# Fitting an antibody to the strands of ribosomal protein bL21

A surface made of β-strands poses a mixed chemical problem. Its exposed backbone needs hydrogen-bond partners, its leucines offer nonpolar patches, and its arginines, lysines and glutamates are costly to bury without compensation. Here that surface belongs to large ribosomal subunit protein bL21 from Thermus thermophilus, and the binder is an antibody Fv.

Target sequence: MFAIVKTGGKQYRVEPGLKLRVEKLDAEPGATVELPVLLLGGEKTVVGTPVVEGASVVAEVLGHGRGKKILVSKFKAKVQYRRKKGHRQPYTELLIKEIRG

Starting design: VH: EVQLVESGGGLVQPGGSLRLSCAASGFYFEYSTMNWVRQAPGKGLEWVGEIKSKSNSYTTHYAESVKGRFTISRDDSKNSLYLQMNSLKTEDTAVYYCARLKLEYNIDGDYDASLDPWGQGTTVTVSS VL: DIVMTQTPLSLSVTPGQPASISCKSSQSLQELGIFTYLNWVLQKPGQSPQRLIYEASNRASGVPDRFSGSGSGTDFTLKISRVEAEDVGVYYCMQNLSPITFGQGTKLEIK

Predicted structure:
């Protein structure tokens, strides 16, 4: 069984045992969070409108970090190239423990 | 560091039994699907079976070649995976590896459902 | 079961030359069009298998950028842009959409 969940403006296909990096959540490492379910998949499919009522995904917060996203702009005419630093995306790493519903 | 170590291989006669163990460390073993993969001498890799986590009711699946003869089990309190092999045949002669299903979904959208790590393997020889 | 067919089964390459390995699956390895369940595994002589490529095209950590994977649906390719002596071994494609199955393996040798 798998679920489609939405968090931080993105959708994710999840199943128990998955480590998932999402937009940073306001939760401490070791905390349990529940994510709303848009779709349950498996033997039969249940589609939410927009969420599947009574379903949730239970996850443990493993920690937080920052991704790397480097944007480089170069101006090569008469000048040395320049570099722009991109935004480093804060993230929360979740361990998916259970799909309820 | 993430590590898997197999043990329990040896020489056994056809029709005999053998139990393999795989000790895990450095990851959340209790939430991980675990696999056995074997490799007969000079041959390719052959998947043997899997056991899912407690959250998936410890569901097992087996390759047809071993179904009914092999049983995969686990003890989460000991971070250990087991393969009980019964009614062994000469065709079961192989190096047996344990491997973790690495389920990771990174922030960039990459999905990793590969086998990593693999153990060093333990050799089973079924011979008269 | 999903059958994985590799070609060639053996490949002998002069150092510095490119190499290409094909893998075909008996059915699409894309679930809902979202993920591709195709991996490449390398087994160097005398070693355990190690992952090389995941999700058809993503290099595992520590894998040199001369390795690249491509393909979708049922047709996949692993390329080595310039083969080095350390690249010898057997390359397997592996699917994980259903119960895991491997291709037959492609043995890469230096000539």

All structures and changes in binding come from computational prediction, and none is measured in the lab. Numbering runs sequentially along each chain. Antibody residues are marked heavy or light, and each design mutates the template, meaning the best design so far.

## Design 1

With heavy N56I + heavy Y111Q + light F35Y, predicted binding is reduced. In the template, heavy N56 in CDR-H2 rests against target P16, heavy Y111 in CDR-H3 grazes target R13, E15 and L18, and light F35 in CDR-L1 lies against target R13. The mutant cannot be placed reliably, so its contacts cannot tell us which mutation is responsible.

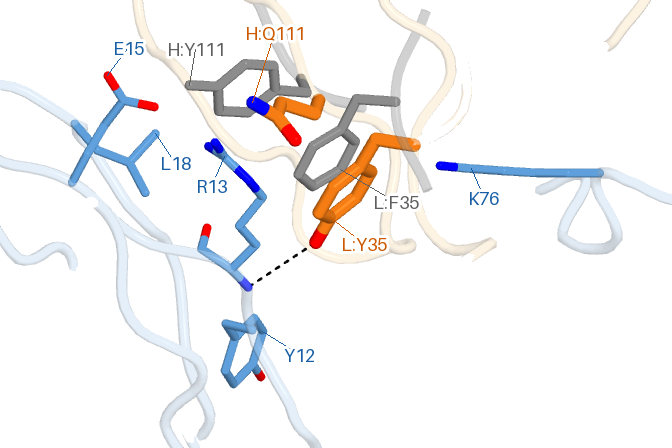
Light F35Y and heavy Y111Q, with old side chains in gray, new ones in orange, and target Y12, R13, E15, L18 and K76 in blue. Only one of the repeated predictions is pictured each time, with dashes for its possible hydrogen bonds; the discussion ignores those that don't recur across predictions.

## Design 2

Light F35Y alone leaves predicted binding essentially unchanged. The ring stays against target R13, and the tyrosine adds a hydrogen bond to that residue's backbone. Heavy Y105 and Y111 also gain hydrogen bonds to this arginine, while heavy L103 loses contact with target G17. Extra hydrogen bonds need not bring a net gain, perhaps because they replace bonds to water.

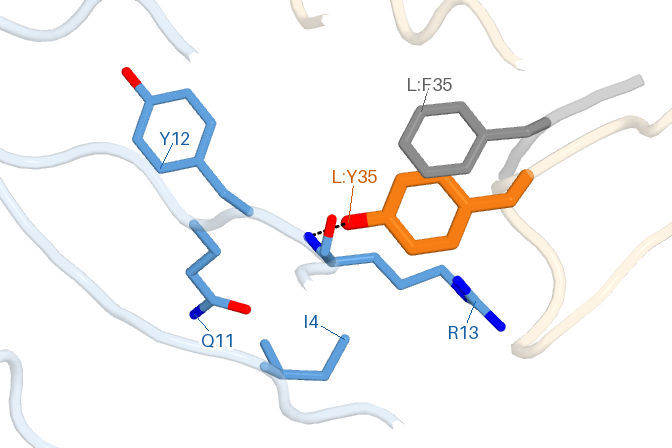
Light F35Y beside target I4, Q11, Y12 and R13.

## Design 3

Heavy S55W + heavy Y105W + light E31W is predicted to bind more weakly. In the template, heavy S55 touches target P16 and hydrogen-bonds to the backbone of target K97. Heavy Y105 covers target Y12, L18 and L20, and light E31 forms a salt bridge with target R13. Three bulky indoles may be hard to accommodate, but no dependable pose is available to check this.

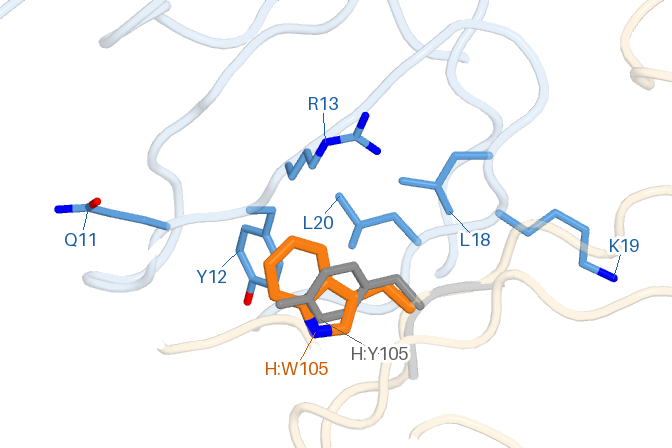
Heavy Y105W among target Y12, R13, L18, K19 and L20.

## Design 4

Light E31W by itself is expected to hurt binding. It replaces the CDR-L1 carboxylate that pairs with target R13 with a large neutral ring. The new pose is uncertain, so lost charge pairing and added bulk are both plausible causes.

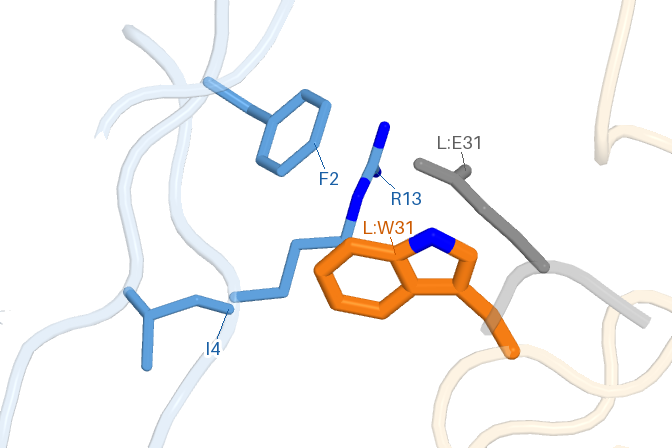
Light E31W near target F2, I4 and R13.

## Design 5

With heavy L103R + heavy E104D + heavy N106V, predicted binding is greatly reduced. This stretch of CDR-H3 normally runs along a target strand. Heavy L103 contacts target E15, G17 and L18 and pairs backbone to backbone with target K19. Heavy E104 forms a salt bridge with that lysine, while heavy N106 only brushes target R21.

No reliable pose emerges. Putting a charge in the leucine's place and shortening the acid could each disturb the pairing, but their effects are not separated.

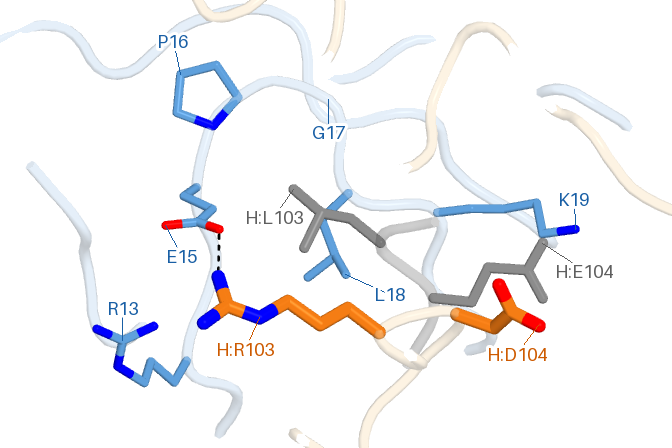
Heavy L103R and E104D with target R13 and the stretch from E15 to K19.

## Design 6

The modelled interface improves with heavy S55A + light F35Y + light Y37F, and this design becomes the template. Heavy A55 keeps its contact with target P16 but gives up the serine's hydrogen bond to target K97. Light F37 settles against target R13, which the tyrosine scarcely reached. Light Y35, heavy Y105 and heavy Y111 gain hydrogen bonds to that arginine, as in design 2.

Since light F35Y alone is neutral, the gain seems to need at least one of the other mutations. Each removes a hydroxyl, which may make burial cheaper.

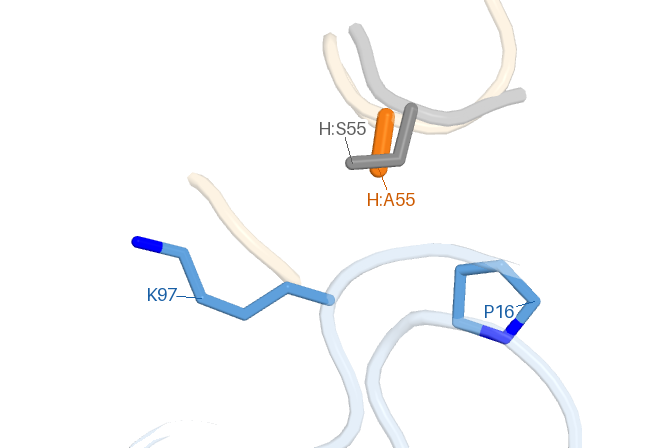
Heavy S55A next to target P16 and K97.

## Design 7

Heavy N56D + light Y35F + light F37Y reduces predicted binding. Both light positions revert to their starting residues. Light F35 loses the hydrogen bond to the backbone of target R13, although light Y37 makes its own bond to that residue. Heavy D56 brings a negative charge near target E15. Heavy A55 is still present, which suggests that the light-chain pair matters, though charge repulsion could also contribute.

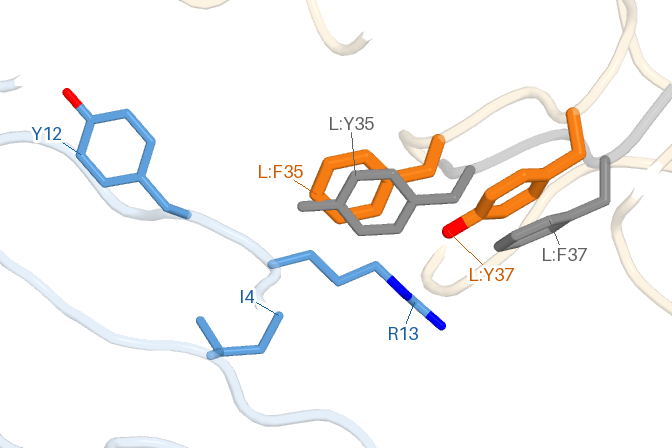
Light Y35F and F37Y around target I4, Y12 and R13.

## Design 8

Predicted binding holds steady with heavy Y111F + light N96S + light P99L. Heavy F111 still lies against target R13, but loses the hydrogen bonds to target R13 and E15 and the contact with target L18. Neither CDR-L3 position engages the target consistently, before or after. The heavy Y111 hydroxyl therefore looks dispensable, unless the other mutations compensate.

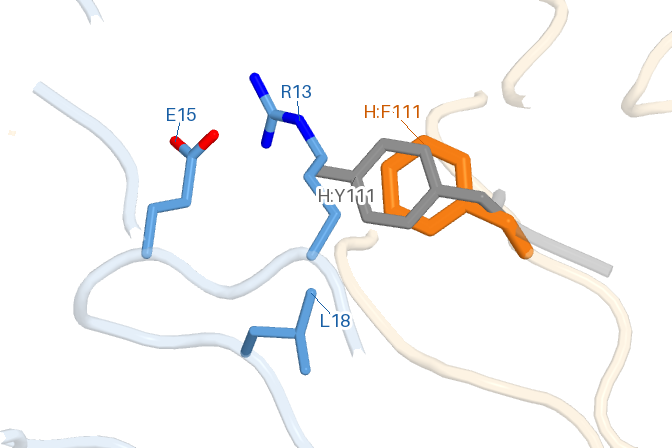
Heavy Y111F with target R13, E15 and L18.

## Design 9

The modelled interface deteriorates with heavy Y105W + light E31D + light Y35S. Heavy W105 preserves the tyrosine's contacts with target Y12, R13, L18 and L20. The shorter light D31 keeps the salt bridge to target R13 but no longer reaches target F2, and light S35 loses both the hydrogen bond and most of the contact with the arginine. Thinner light-chain packing is a plausible cause, although the tryptophan may also carry a cost.

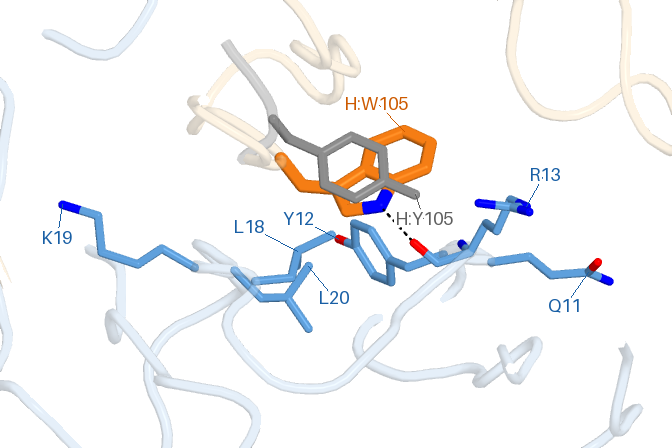
Heavy Y105W alongside target Y12, R13, L18 and L20.

## Design 10

Light L32G + light Y35F + light I100P is predicted to bind more weakly. Light L32 covers target F2 and I4, a nonpolar patch that glycine has no side chain to reach. Light F35 and heavy Y105 both lose their hold on target R13. Light position 100 makes no lasting contact in either form. Lost packing and a looser CDR-L1 could explain the result, as could an indirect effect of the proline.

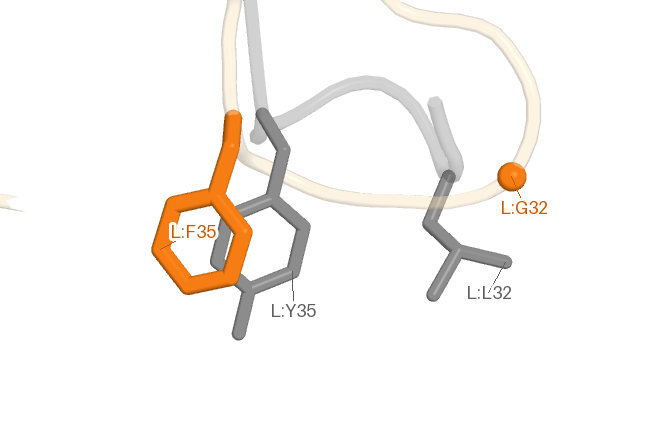
Light Y35F and L32G, with the old binder laid onto the new pose and no target residue close enough to draw.

## Design 11

Heavy N56S + heavy L103R + heavy E104D is expected to hurt binding. Heavy R103 finds a salt bridge with target E15, but sits near the positive target R13 and loses the leucine's packing and its backbone bond to target K19. Heavy D104 also leaves that lysine, while heavy position 56 remains marginal. As in design 5, the likely problem is disruption of the strand pairing, which a new salt bridge apparently cannot repay.

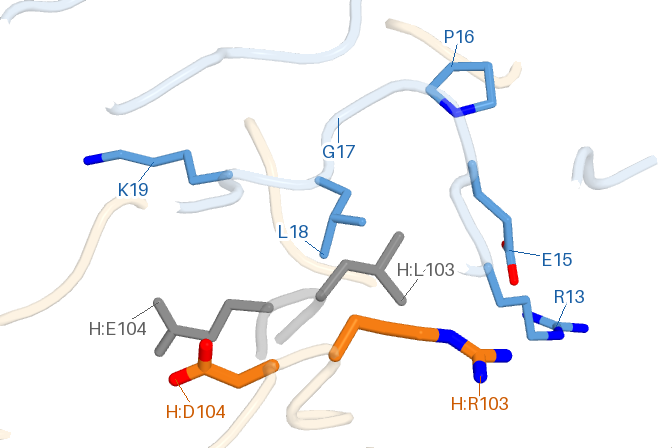
Heavy L103R and E104D near target R13, E15, L18 and K19.

## Design 12

Heavy N56D alone slightly improves predicted binding and joins the template. Like the asparagine, the aspartate only skims target P16. The new contact lies elsewhere, in a backbone hydrogen bond between heavy Y31 and target G17, so the benefit may be indirect. This also points to the light-chain reversions as the likelier problem in design 7.

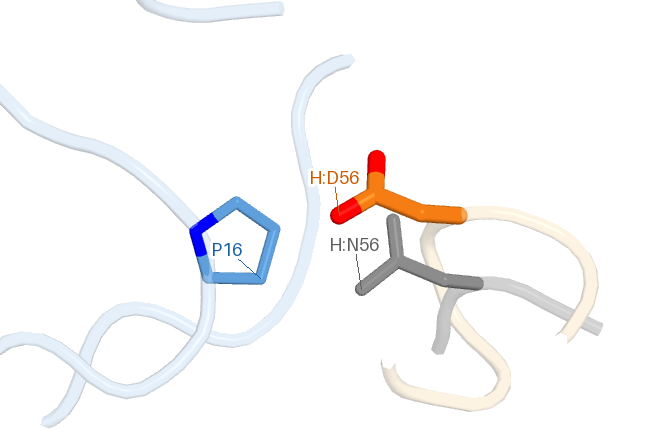
Heavy N56D beside target P16.

## Design 13

With light R59V, predicted binding is about the same. This CDR-L2 position has no persistent target contact as either residue, which fits its tolerance of a lost charge. A new contact between heavy I107 and target K68 brings no evident benefit.

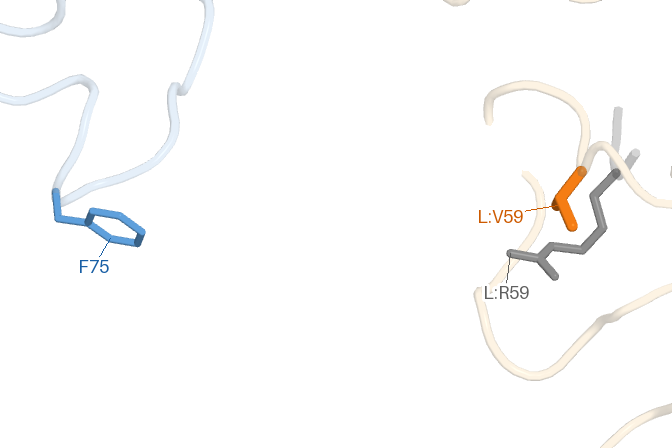
Light R59V with target F75.

## Design 14

Heavy Y28P + heavy D56N + light Y35F is predicted to bind slightly more weakly. In CDR-H1, proline gives up the tyrosine's packing against target L62 and L95, and the pose shifts. Heavy N56 gains a hydrogen bond to the backbone of target P16, while light F35 touches target I4 and R13 without the tyrosine's hydrogen bond. Any of the three could account for the small loss.

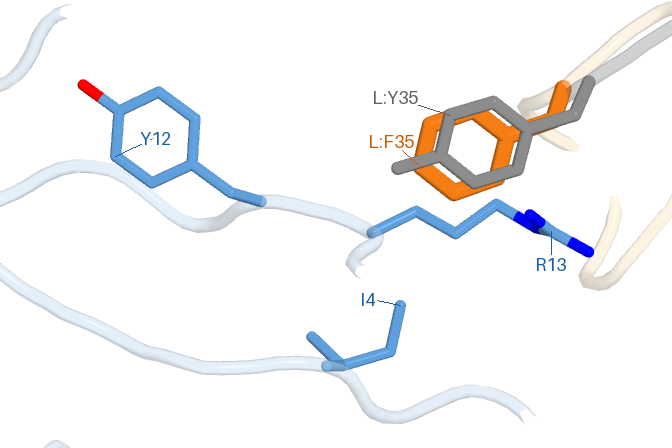
Light Y35F next to target I4, Y12 and R13.

## Design 15

Heavy Y28D + heavy D108I + heavy Y111F leaves predicted binding roughly unchanged. In a shifted pose, heavy D28 trades packing against target L62 and L95 for a salt bridge with target K19. Heavy position 108 moves from target V72 to K69, and heavy F111 stays against target R13 without a hydrogen bond. Gains and losses may cancel, so an aromatic ring at heavy 28 does not appear essential.

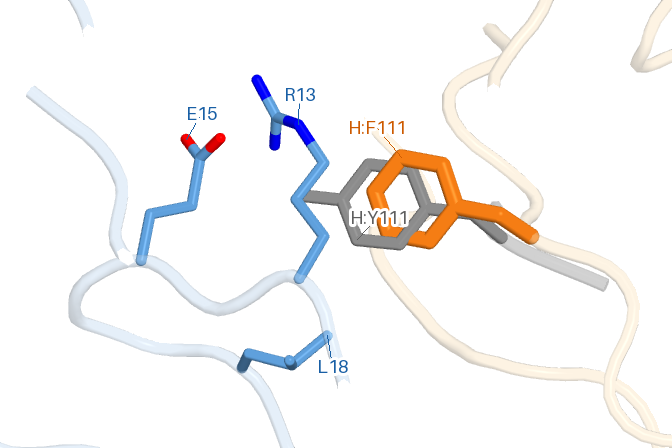
Heavy Y111F beside target R13, E15 and L18.

## Design 16

The modelled interface deteriorates with heavy I107A. The isoleucine only grazes target K69, and the alanine only grazes target I70, so local contacts explain little. However, the pose shifts: heavy Y28 leaves target L62 and L95, and heavy Y31 loses its backbone bond to target G17. The larger, branched side chain may help hold CDR-H3 in a shape that positions the rest of the antibody.

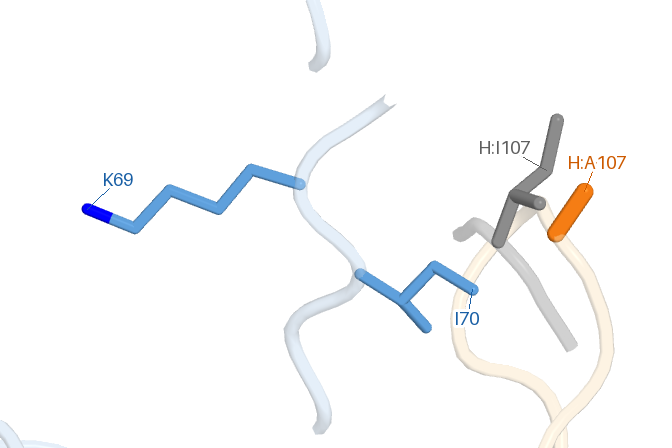
Heavy I107A near target K69 and I70.

## Design 17

Heavy A113S + light Q30L + light P99L is predicted to bind more tightly and becomes the template. These positions lie in CDR-H3, CDR-L1 and CDR-L3, and none touches the target consistently before or after mutation. Contacts do not explain the gain, though altered loop shape might. Light P99L also appears in the neutral design 8, and no single mutation can take the credit.

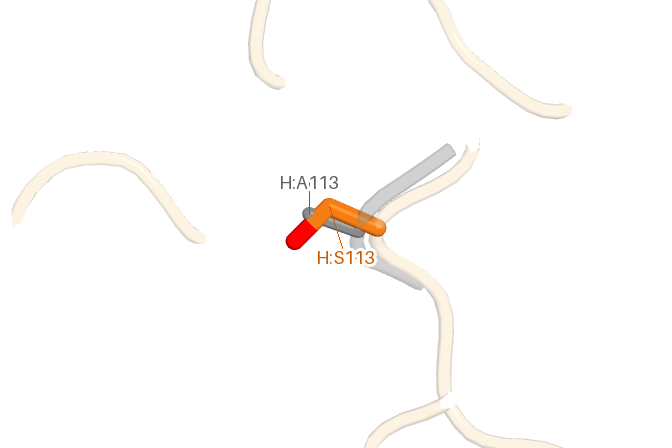
Heavy A113S, with no target residue near enough to show.

## What this target wants from a binder

Design 17 is the best overall. It carries heavy S55A + N56D + A113S and light Q30L + F35Y + Y37F + P99L. Its predicted binding is greatly improved over the start, and its interface is modelled with moderate confidence.

Final design: VH: EVQLVESGGGLVQPGGSLRLSCAASGFYFEYSTMNWVRQAPGKGLEWVGEIKSKADSYTTHYAESVKGRFTISRDDSKNSLYLQMNSLKTEDTAVYYCARLKLEYNIDGDYDSSLDPWGQGTTVTVSS VL: DIVMTQTPLSLSVTPGQPASISCKSSQSLLELGIYTFLNWVLQKPGQSPQRLIYEASNRASGVPDRFSGSGSGTDFTLKISRVEAEDVGVYYCMQNLSLITFGQGTKLEIK

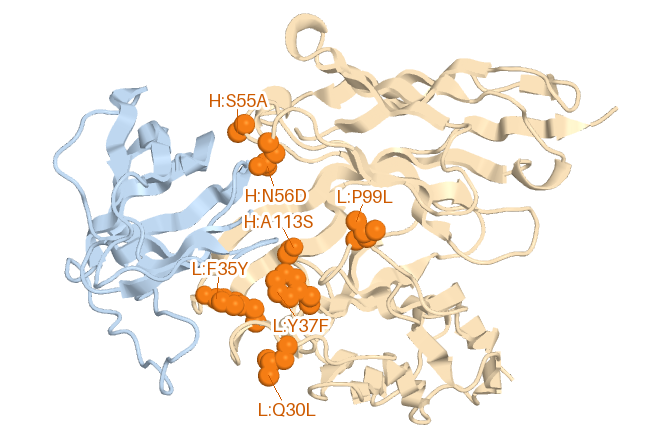
The final complex, with the target in pale blue, the binder in pale orange, and side chains that differ from the start as orange spheres.

The predictions favor a CDR-H3 that pairs with the backbone of target K19, with leucine at heavy 103, glutamate at heavy 104, and tyrosine at heavy 105 covering target Y12, L18 and L20. Around target R13, they favor an acid at light 31 and aromatic rings at light 35, light 37 and heavy 111. Tyrosine at light 35 with phenylalanine at light 37 is the favored pair, while the hydroxyl at heavy 111 seems optional.

At the flanks, the favored design covers nonpolar surface: light L32 meets target F2 and I4, heavy Y28 and Y31 share target L95, and the small heavy A55 sits against target P16. Aspartate is slightly preferred to asparagine at heavy 56.

The clearest mutations to avoid are light E31W and heavy I107A, each of which reduces predicted binding alone. Evidence from combinations also argues against heavy L103R + E104D and against very small side chains at light 32 and 35. Loop positions with little or no target contact deserve attention too, since mutating them can move predicted binding in either direction.